# Minibinder substitutions against a Neptuniibacter c-type cytochrome

The target was a c-type cytochrome from an unclassified Neptuniibacter.

Target sequence: MKLKMKLPLLVLPLLLGEAVYADSQATYQQKCMACHDNGVAGAPKMTDRGAWTARLAERGIEGLYTSALKGRKAMPPKGACFDCSDEQIKRVVDFMVKGN

Starting binder: SEEQRRKEKIYQASLISLLFDVAENGPDDDDVKDALDLASLLSDEALEQLKGRAKEVMKNFSGDQKRKARRFFRKAAEQTSDPSIRRVFEALAN

Predicted complex (target, then binder):
Amino acid sequence: MKLKMKLPLLVLPLLLGEAVYADSQATYQQKCMACHDNGVAGAPKMTDRGAWTARLAERGIEGLYTSALKGRKAMPPKGACFDCSDEQIKRVVDFMVKGN
Amino acid sequence: SEEQRRKEKIYQASLISLLFDVAENGPDDDDVKDALDLASLLSDEALEQLKGRAKEVMKNFSGDQKRKARRFFRKAAEQTSDPSIRRVFEALAN
């Protein structure tokens, strides 16, 4: 067997998921954490799972994306990450909604 | 520190975002509370930077938007005991 170990198809998606998750965590820490760790100016806290569940039920995931991309009240567009793509922002929203 | 300055830029951006919202919709009590919460996290230097940025943004507001923004800052200035915050918000209300 030329390659003694074969990378299973399931391992590849797992590695991609880890890279996407780490990127979202870094973006959260750099731009979002300032308000979302402590609930500054009405920002839902990362640790307040009920607040995220209620917002998801009210506006759906697309409503949360729109709020993050366009801004809403004290939340600036893209959390002030002006060099973030729309896709990066959506991934950070997914990260925050999941709670980890 | 660099981390504190990074946070202050985010808090300033949040206040400017709120300013655009109140200019469009008028201020409510939650907006005033949020403005004071954000301002309380800023150093005097960052408050002065915010003042300058807010004045620049307000130059482009319509007359109605300026009236709504000034009402917002006047309400916030009346509700704080912090002299640095009061001075900055009073300047923006005039």
């Amino acid at each position: 067997m030329k390659l003694k170990m074969k990378l299973p198809l399931l391992v590849l998606p797992l590695l991609l998921g880890e890279a996407v998750y780490a990127d979202s965590q870094a973006t959260y820490q750099q731009k979002c954490m300032a308000c979302h760790d402590n609930g500054v100016a009405g920002a839902p806290k990362m640790t307040d799972r009920g607040a995220w569940t209620a917002r998801l039920a009210e506006r759906g995931i697309e409503g949360l994306y729109t709020s993050a991309l366009k801004g809403r009240k004290a939340m600036p567009p893209k959390g002030a990450c002006f060099d973030c793509s729309d896709e990066q922002i959506k991934r950070v929203v997914d990260f925050m909604v999941k709670g980890n | 520190s660099e981390e504190q300055r990074r946070k202050e830029k985010i808090y300033q951006a949040s206040l400017i975002s709120l300013l655009f919202d109140v200019a469009e919709n008028g201020p409510d009590d939650d907006d005033v509370k949020d403005a004071l919460d954000l301002a309380s996290l800023l150093s005097d230097e960052a408050l002065e930077q915010l003042k300058g940025r807010a004045k620049e943004v307000m130059k482009n507001f319509s007359g109605d938007q300026k009236r709504k923004a000034r009402r917002f800052f006047r309400k916030a200035a009346e509700q704080t005991s912090d002299p640095s915050i009061r001075r900055v918000f009073e300047a923006l209300a005039n």

All structures were modelled, and their effects on binding were computed rather than measured.

## The V40–A41 and K73–P76 loops

The first candidate, D28->N/D34->E/L38->H/L41->I, ranked far lower than the starting design, which was the initial reference. Binder D28 had formed a salt bridge with target K73, while D34, L38 and L41 on the binder's second helix had covered target V40 and A41. The candidate could not be placed reliably, perhaps because it lost a charge and reshaped that nonpolar contact at once.

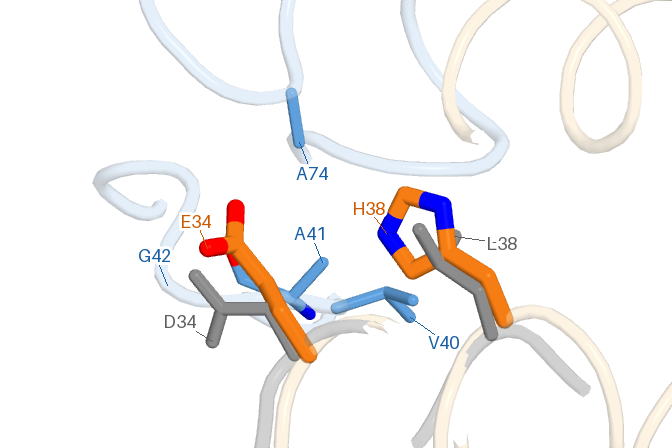
Binder L38->H and D34->E near target V40 and A41, with old side chains gray, new ones orange and target residues blue. Dashes in these pictures mark polar contacts in a single prediction; the text follows the consensus of the predictions, so the two can differ.

K7->E/S17->R/D34->E was predicted to destabilize the complex severely. Serine 17, on the binder's first helix, had hydrogen-bonded to the backbone of target K73 and M75. Arginine lay against target R72 and P76 without those bonds, suggesting that only a short side chain fitted there. Binder E7 and E34 kept their predecessors' contacts, but I10 lost target A34.

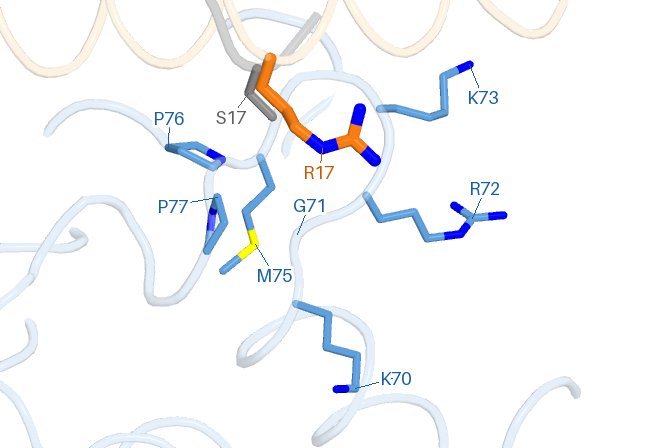
Binder S17->R beside target R72, K73, M75 and P76.

A13->E/D21->Y/D37->E ranked higher and became the reference. Binder E13 extended beyond target P76, alanine's only partner, to A80 and F82. Binder E37 lay against target V40 and hydrogen-bonded to the backbone of A41, where the shorter aspartate had made no steady contact. These gains probably outweighed the loss of binder L38's contact with target V40 and of the salt bridge from position 21, whose tyrosine still rested on target K73.

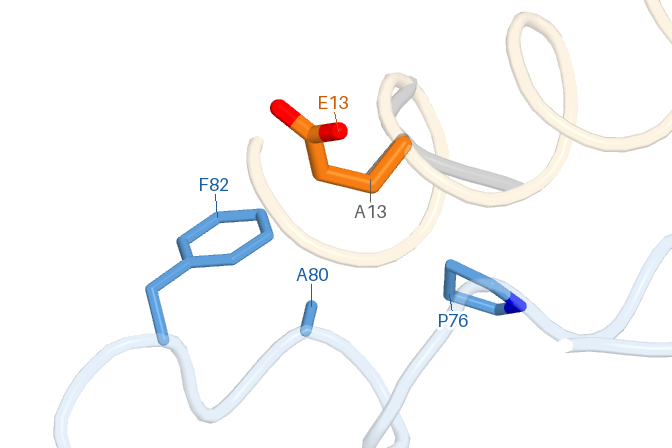
Binder A13->E with target P76, A80 and F82.

E13->Q/L18->F/E37->M was computed to be strongly unfavorable. Binder Q13 only grazed target P76, A80 and F82. M37 stayed on target V40, which binder L38 regained, but methionine could not supply the hydrogen bond to A41. Binder F18 kept leucine's contacts, so the two lost glutamates were the likelier cause.

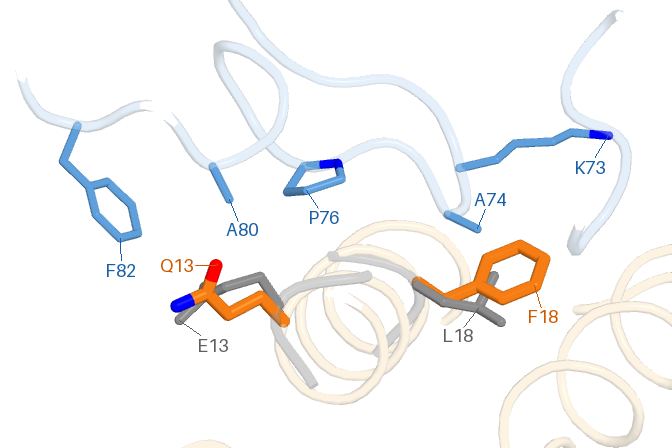
Binder E13->Q and L18->F near target K73, A74, P76, A80 and F82.

## The first helix and its neighbors

I10->R/S14->V/D34->M was expected to hurt badly. Binder I10 had rested against target K31 and A34, and S14 had hydrogen-bonded to the backbone of target A74. No dependable arrangement emerged. Arginine may have been repelled by the lysine, and branched valine may have crowded serine's site.

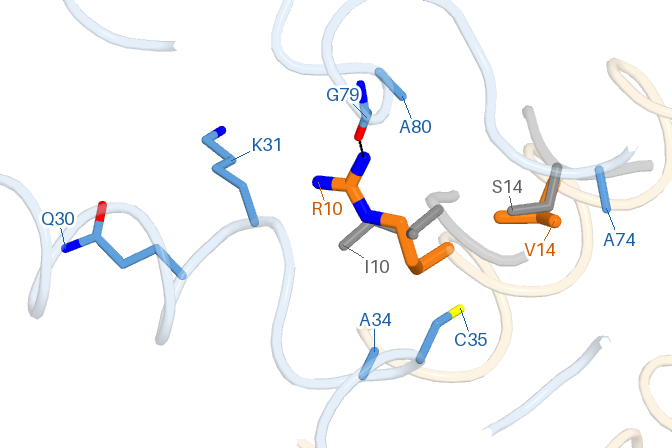
Binder I10->R and S14->V near target K31, A34, C35 and A74.

Q4->R/S14->A/F20->A/Y21->H was predicted to stabilize the complex, and all four substitutions were carried into the new reference. Binder A14 gave up serine's hydrogen bond and merely brushed target A74 and P76, while H21 replaced tyrosine against target K73. Binder positions 4 and 20 had no steady target contact before or after. The contacts did not explain the gain, though alanine's preference for helices may have contributed.

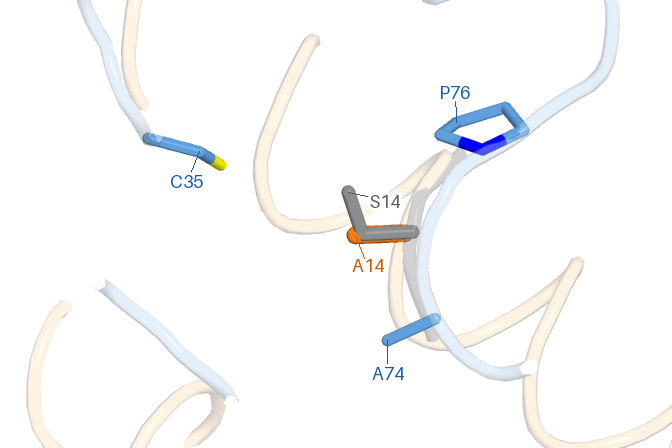
Binder S14->A beside target C35, A74 and P76.

E13->M/A14->L/D34->I/E37->L ranked far below this reference. It stripped three carboxylates from the binder, including the one bonded to the backbone of target A41, and put leucine close to target A74 and P76. The binding mode became uncertain; added hydrophobic bulk apparently could not replace the original fit.

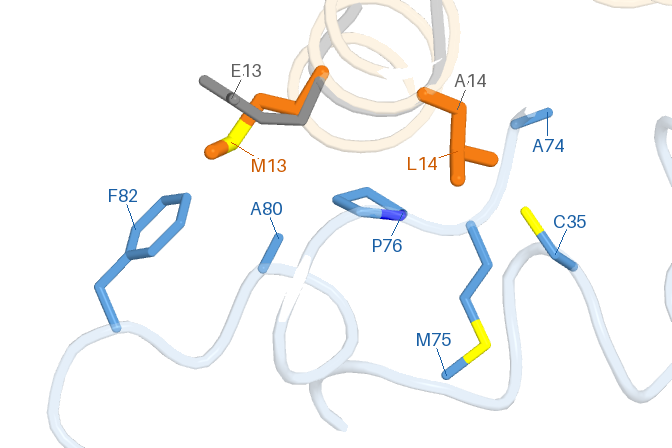
Binder E13->M and A14->L, laid onto the earlier design's pose, near target A74, P76, A80 and F82.

## The A34–C35 helix and the flanking loops

Y11->G/E13->Q/L41->F was computed to be highly unfavorable. Binder Y11 had covered target A34 and C35 and hydrogen-bonded to the A34 backbone. Glycine did neither, and neighboring I10 also lost that alanine. Binder Q13 lost target P76, while F41 stayed on V40 and A14 settled against A74. Removing the ring was plausibly the main cost.

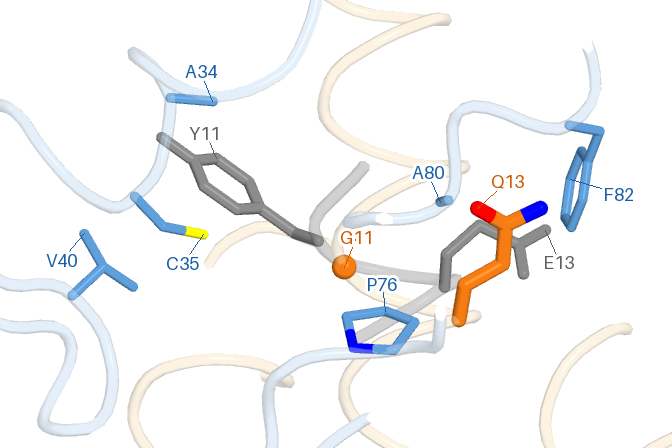
Binder E13->Q and Y11->G with target A34, C35, P76, A80 and F82.

A large destabilization was also predicted for Y11->N/H21->N/E37->D/L41->T. Binder N11 lacked tyrosine's hydrogen bond and scarcely reached target A34 and C35. Binder D37 kept the bond to target A41 but lost V40, which T41 only skimmed. Binder N21 stayed on target K73, and D28 and D31 gained salt bridges to it, which seemingly could not repay the lost nonpolar contact.

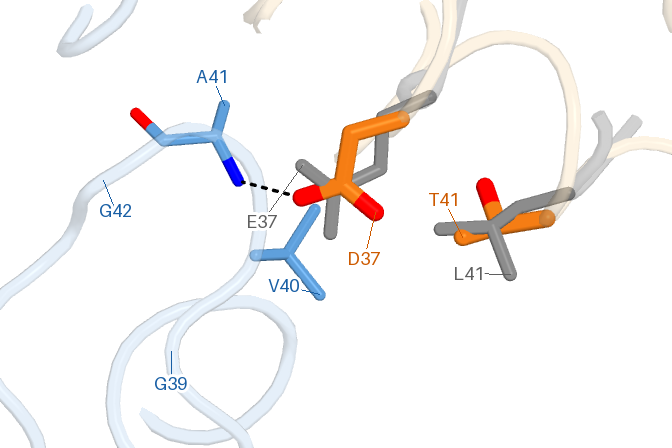
Binder E37->D and L41->T beside target V40 and A41.

Y11->I/H21->D/D28->Y ranked lower, though less drastically. Binder I11 made only glancing contact with target A34 and C35 and no hydrogen bond, suggesting that hydrophobicity without tyrosine's reach and hydroxyl was insufficient. Binder D21 touched target K73, as histidine had, without a salt bridge, and position 28 remained marginal.

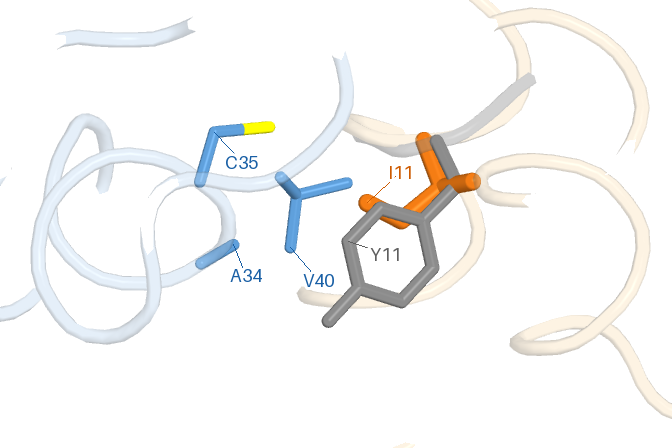
Binder Y11->I near target A34, C35 and V40.

## Around A74 and the second helix

L18->R/H21->N/D34->Q/E37->D was expected to hurt substantially. Binder L18 had lain against target K73 and A74, with a main-chain hydrogen bond to K73. The candidate found no trustworthy placement. A positive charge beside that lysine, together with the removal of the binder's negative D34, may have been responsible.

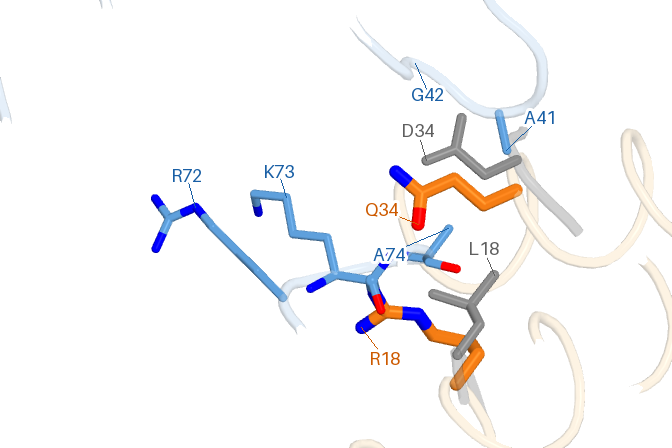
Binder L18->R and D34->Q near target A41, K73 and A74.

R6->A/E37->Q/L38->M ranked about level with the reference, which was kept. Binder Q37 preserved both the contact with target V40 and the bond to A41, implying that length and hydrogen bonding mattered more than charge here. Binder M38 kept target A41 and traded V40 for A74, while A6 lost only arginine's faint contact with target Q30.

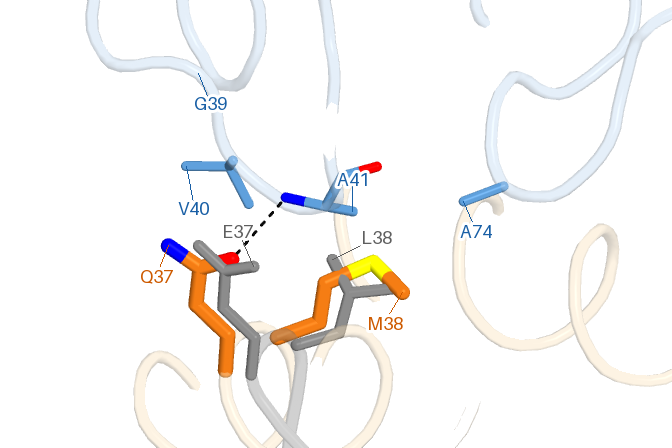
Binder E37->Q and L38->M with target V40, A41 and A74.

E13->K/A14->L/D34->M/E37->A was predicted to be strongly destabilizing. Its position on the target was unresolved, so any explanation is tentative. It reversed the binder's charge facing target P76, A80 and F82, enlarged position 14, and removed both carboxylates beside target A41.

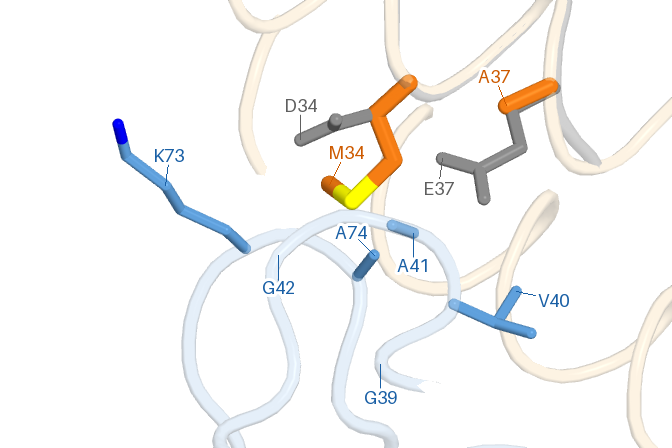
Binder D34->M and E37->A, laid onto the earlier design's pose, near target V40, A41 and G42.

K7->Y/A14->Y/D34->G/L41->E likewise ranked far lower, with no credible docking arrangement. Binder K7 had only brushed target A34, so the other changes seemed more consequential. Tyrosine probably overfilled the space by target A74 and P76, glycine could loosen the binder's second helix, and glutamate put a charge against nonpolar target V40.

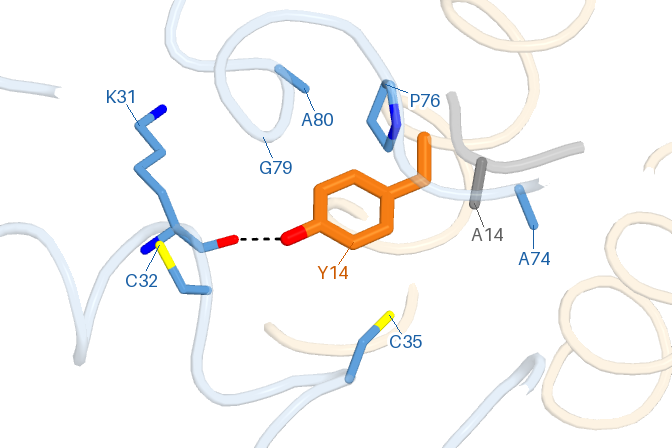
Binder A14->Y among target C35, A74, P76 and A80.

## The P76–F82 patch and the K73–A74 contact

E13->A/H21->L/D34->Q/L38->A was computed to be very unfavorable, and its geometry was uncertain. Shortening binder E13 and L38 presumably sacrificed contact with target A80, F82, V40 and A41, while L21 put a purely nonpolar group beside target K73. The starting design had docked with A13, so that alanine alone was unlikely to explain the lost placement.

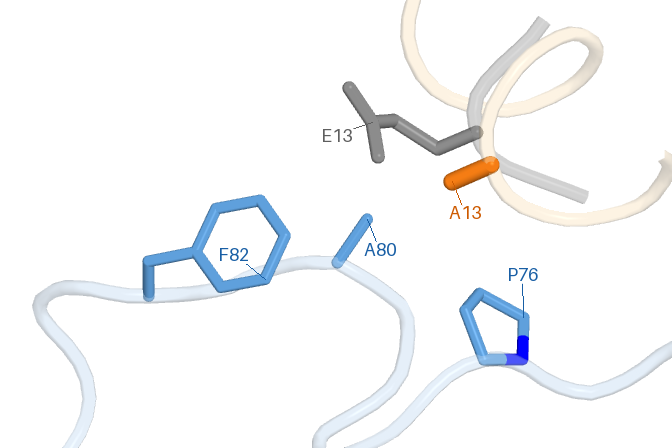
Binder E13->A facing target P76, A80 and F82.

Y11->V/L18->K/L41->A was expected to hurt greatly. No reliable complex was obtained. Binder valine and alanine were probably too short to cover target A34, C35 and V40 as tyrosine and leucine had, and K18 brought a like charge toward target K73.

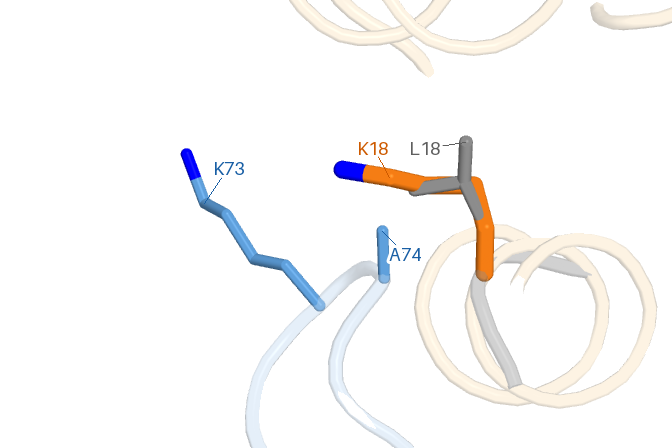
Binder L18->K, laid onto the earlier design's pose, beside target K73 and A74.

R6->H/E13->R/A14->L/L18->I ranked far lower and could not be positioned with confidence. Binder R6 had been peripheral, whereas E13, A14 and L18 had faced the target between K73 and F82. Charge reversal at 13, bulk at 14 and altered branching at 18 could each have spoiled that fit.

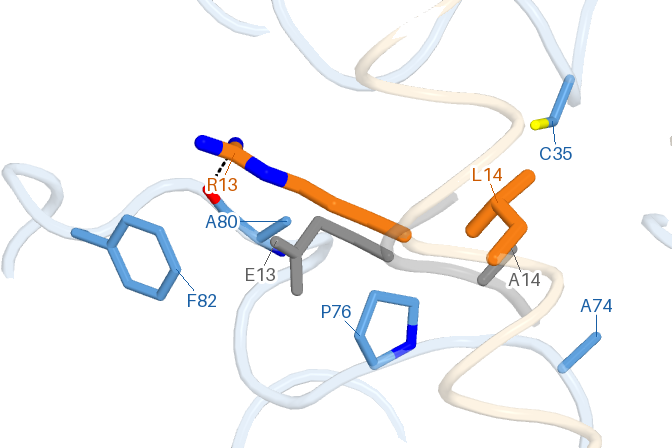
Binder E13->R and A14->L near target A74, P76, A80 and F82.

## What the target wants from a binder

The best design carried Q4->R/A13->E/S14->A/F20->A/D21->H/D37->E. It ranked far higher than the start, with a confidently predicted interface.

Final binder: SEERRRKEKIYQEALISLLAHVAENGPDDDDVKDALELASLLSDEALEQLKGRAKEVMKNFSGDQKRKARRFFRKAAEQTSDPSIRRVFEALAN

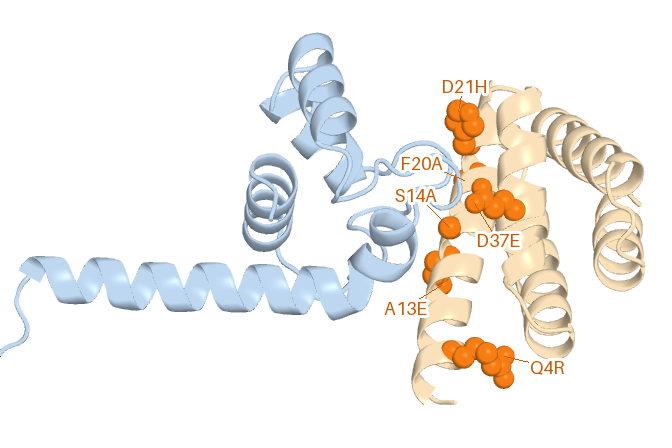
The whole final complex, with the target pale blue, the binder pale orange and side chains that differ from the start as orange spheres.

No substitution was tested alone, so these preferences are inferences. On the binder's first helix, the predictions favor I10 and Y11 against target K31, A34 and C35, with tyrosine supplying both a broad surface and a hydrogen bond. They favor glutamate at 13 to reach target P76, A80 and F82, a small residue at 14, and serine at 17 to bond with the backbone of target K73 and M75. Nonpolar L18 and a ring at 21, histidine in the best design, suit target K73; salt bridges to that lysine appeared dispensable.

On the second helix, the predictions favor glutamate or glutamine at 37 to span target V40 and the A41 backbone, leucine or methionine at 38, and leucine at 41. Binder D34 is best retained, since every candidate replacing it ranked far lower, although its modest contact with target A41 did not explain why.

The predictions argue against anything larger than serine at binder position 14, positive charges at 10, 13, 17 or 18, and shortening the side chains that cover target A34, C35 and V40.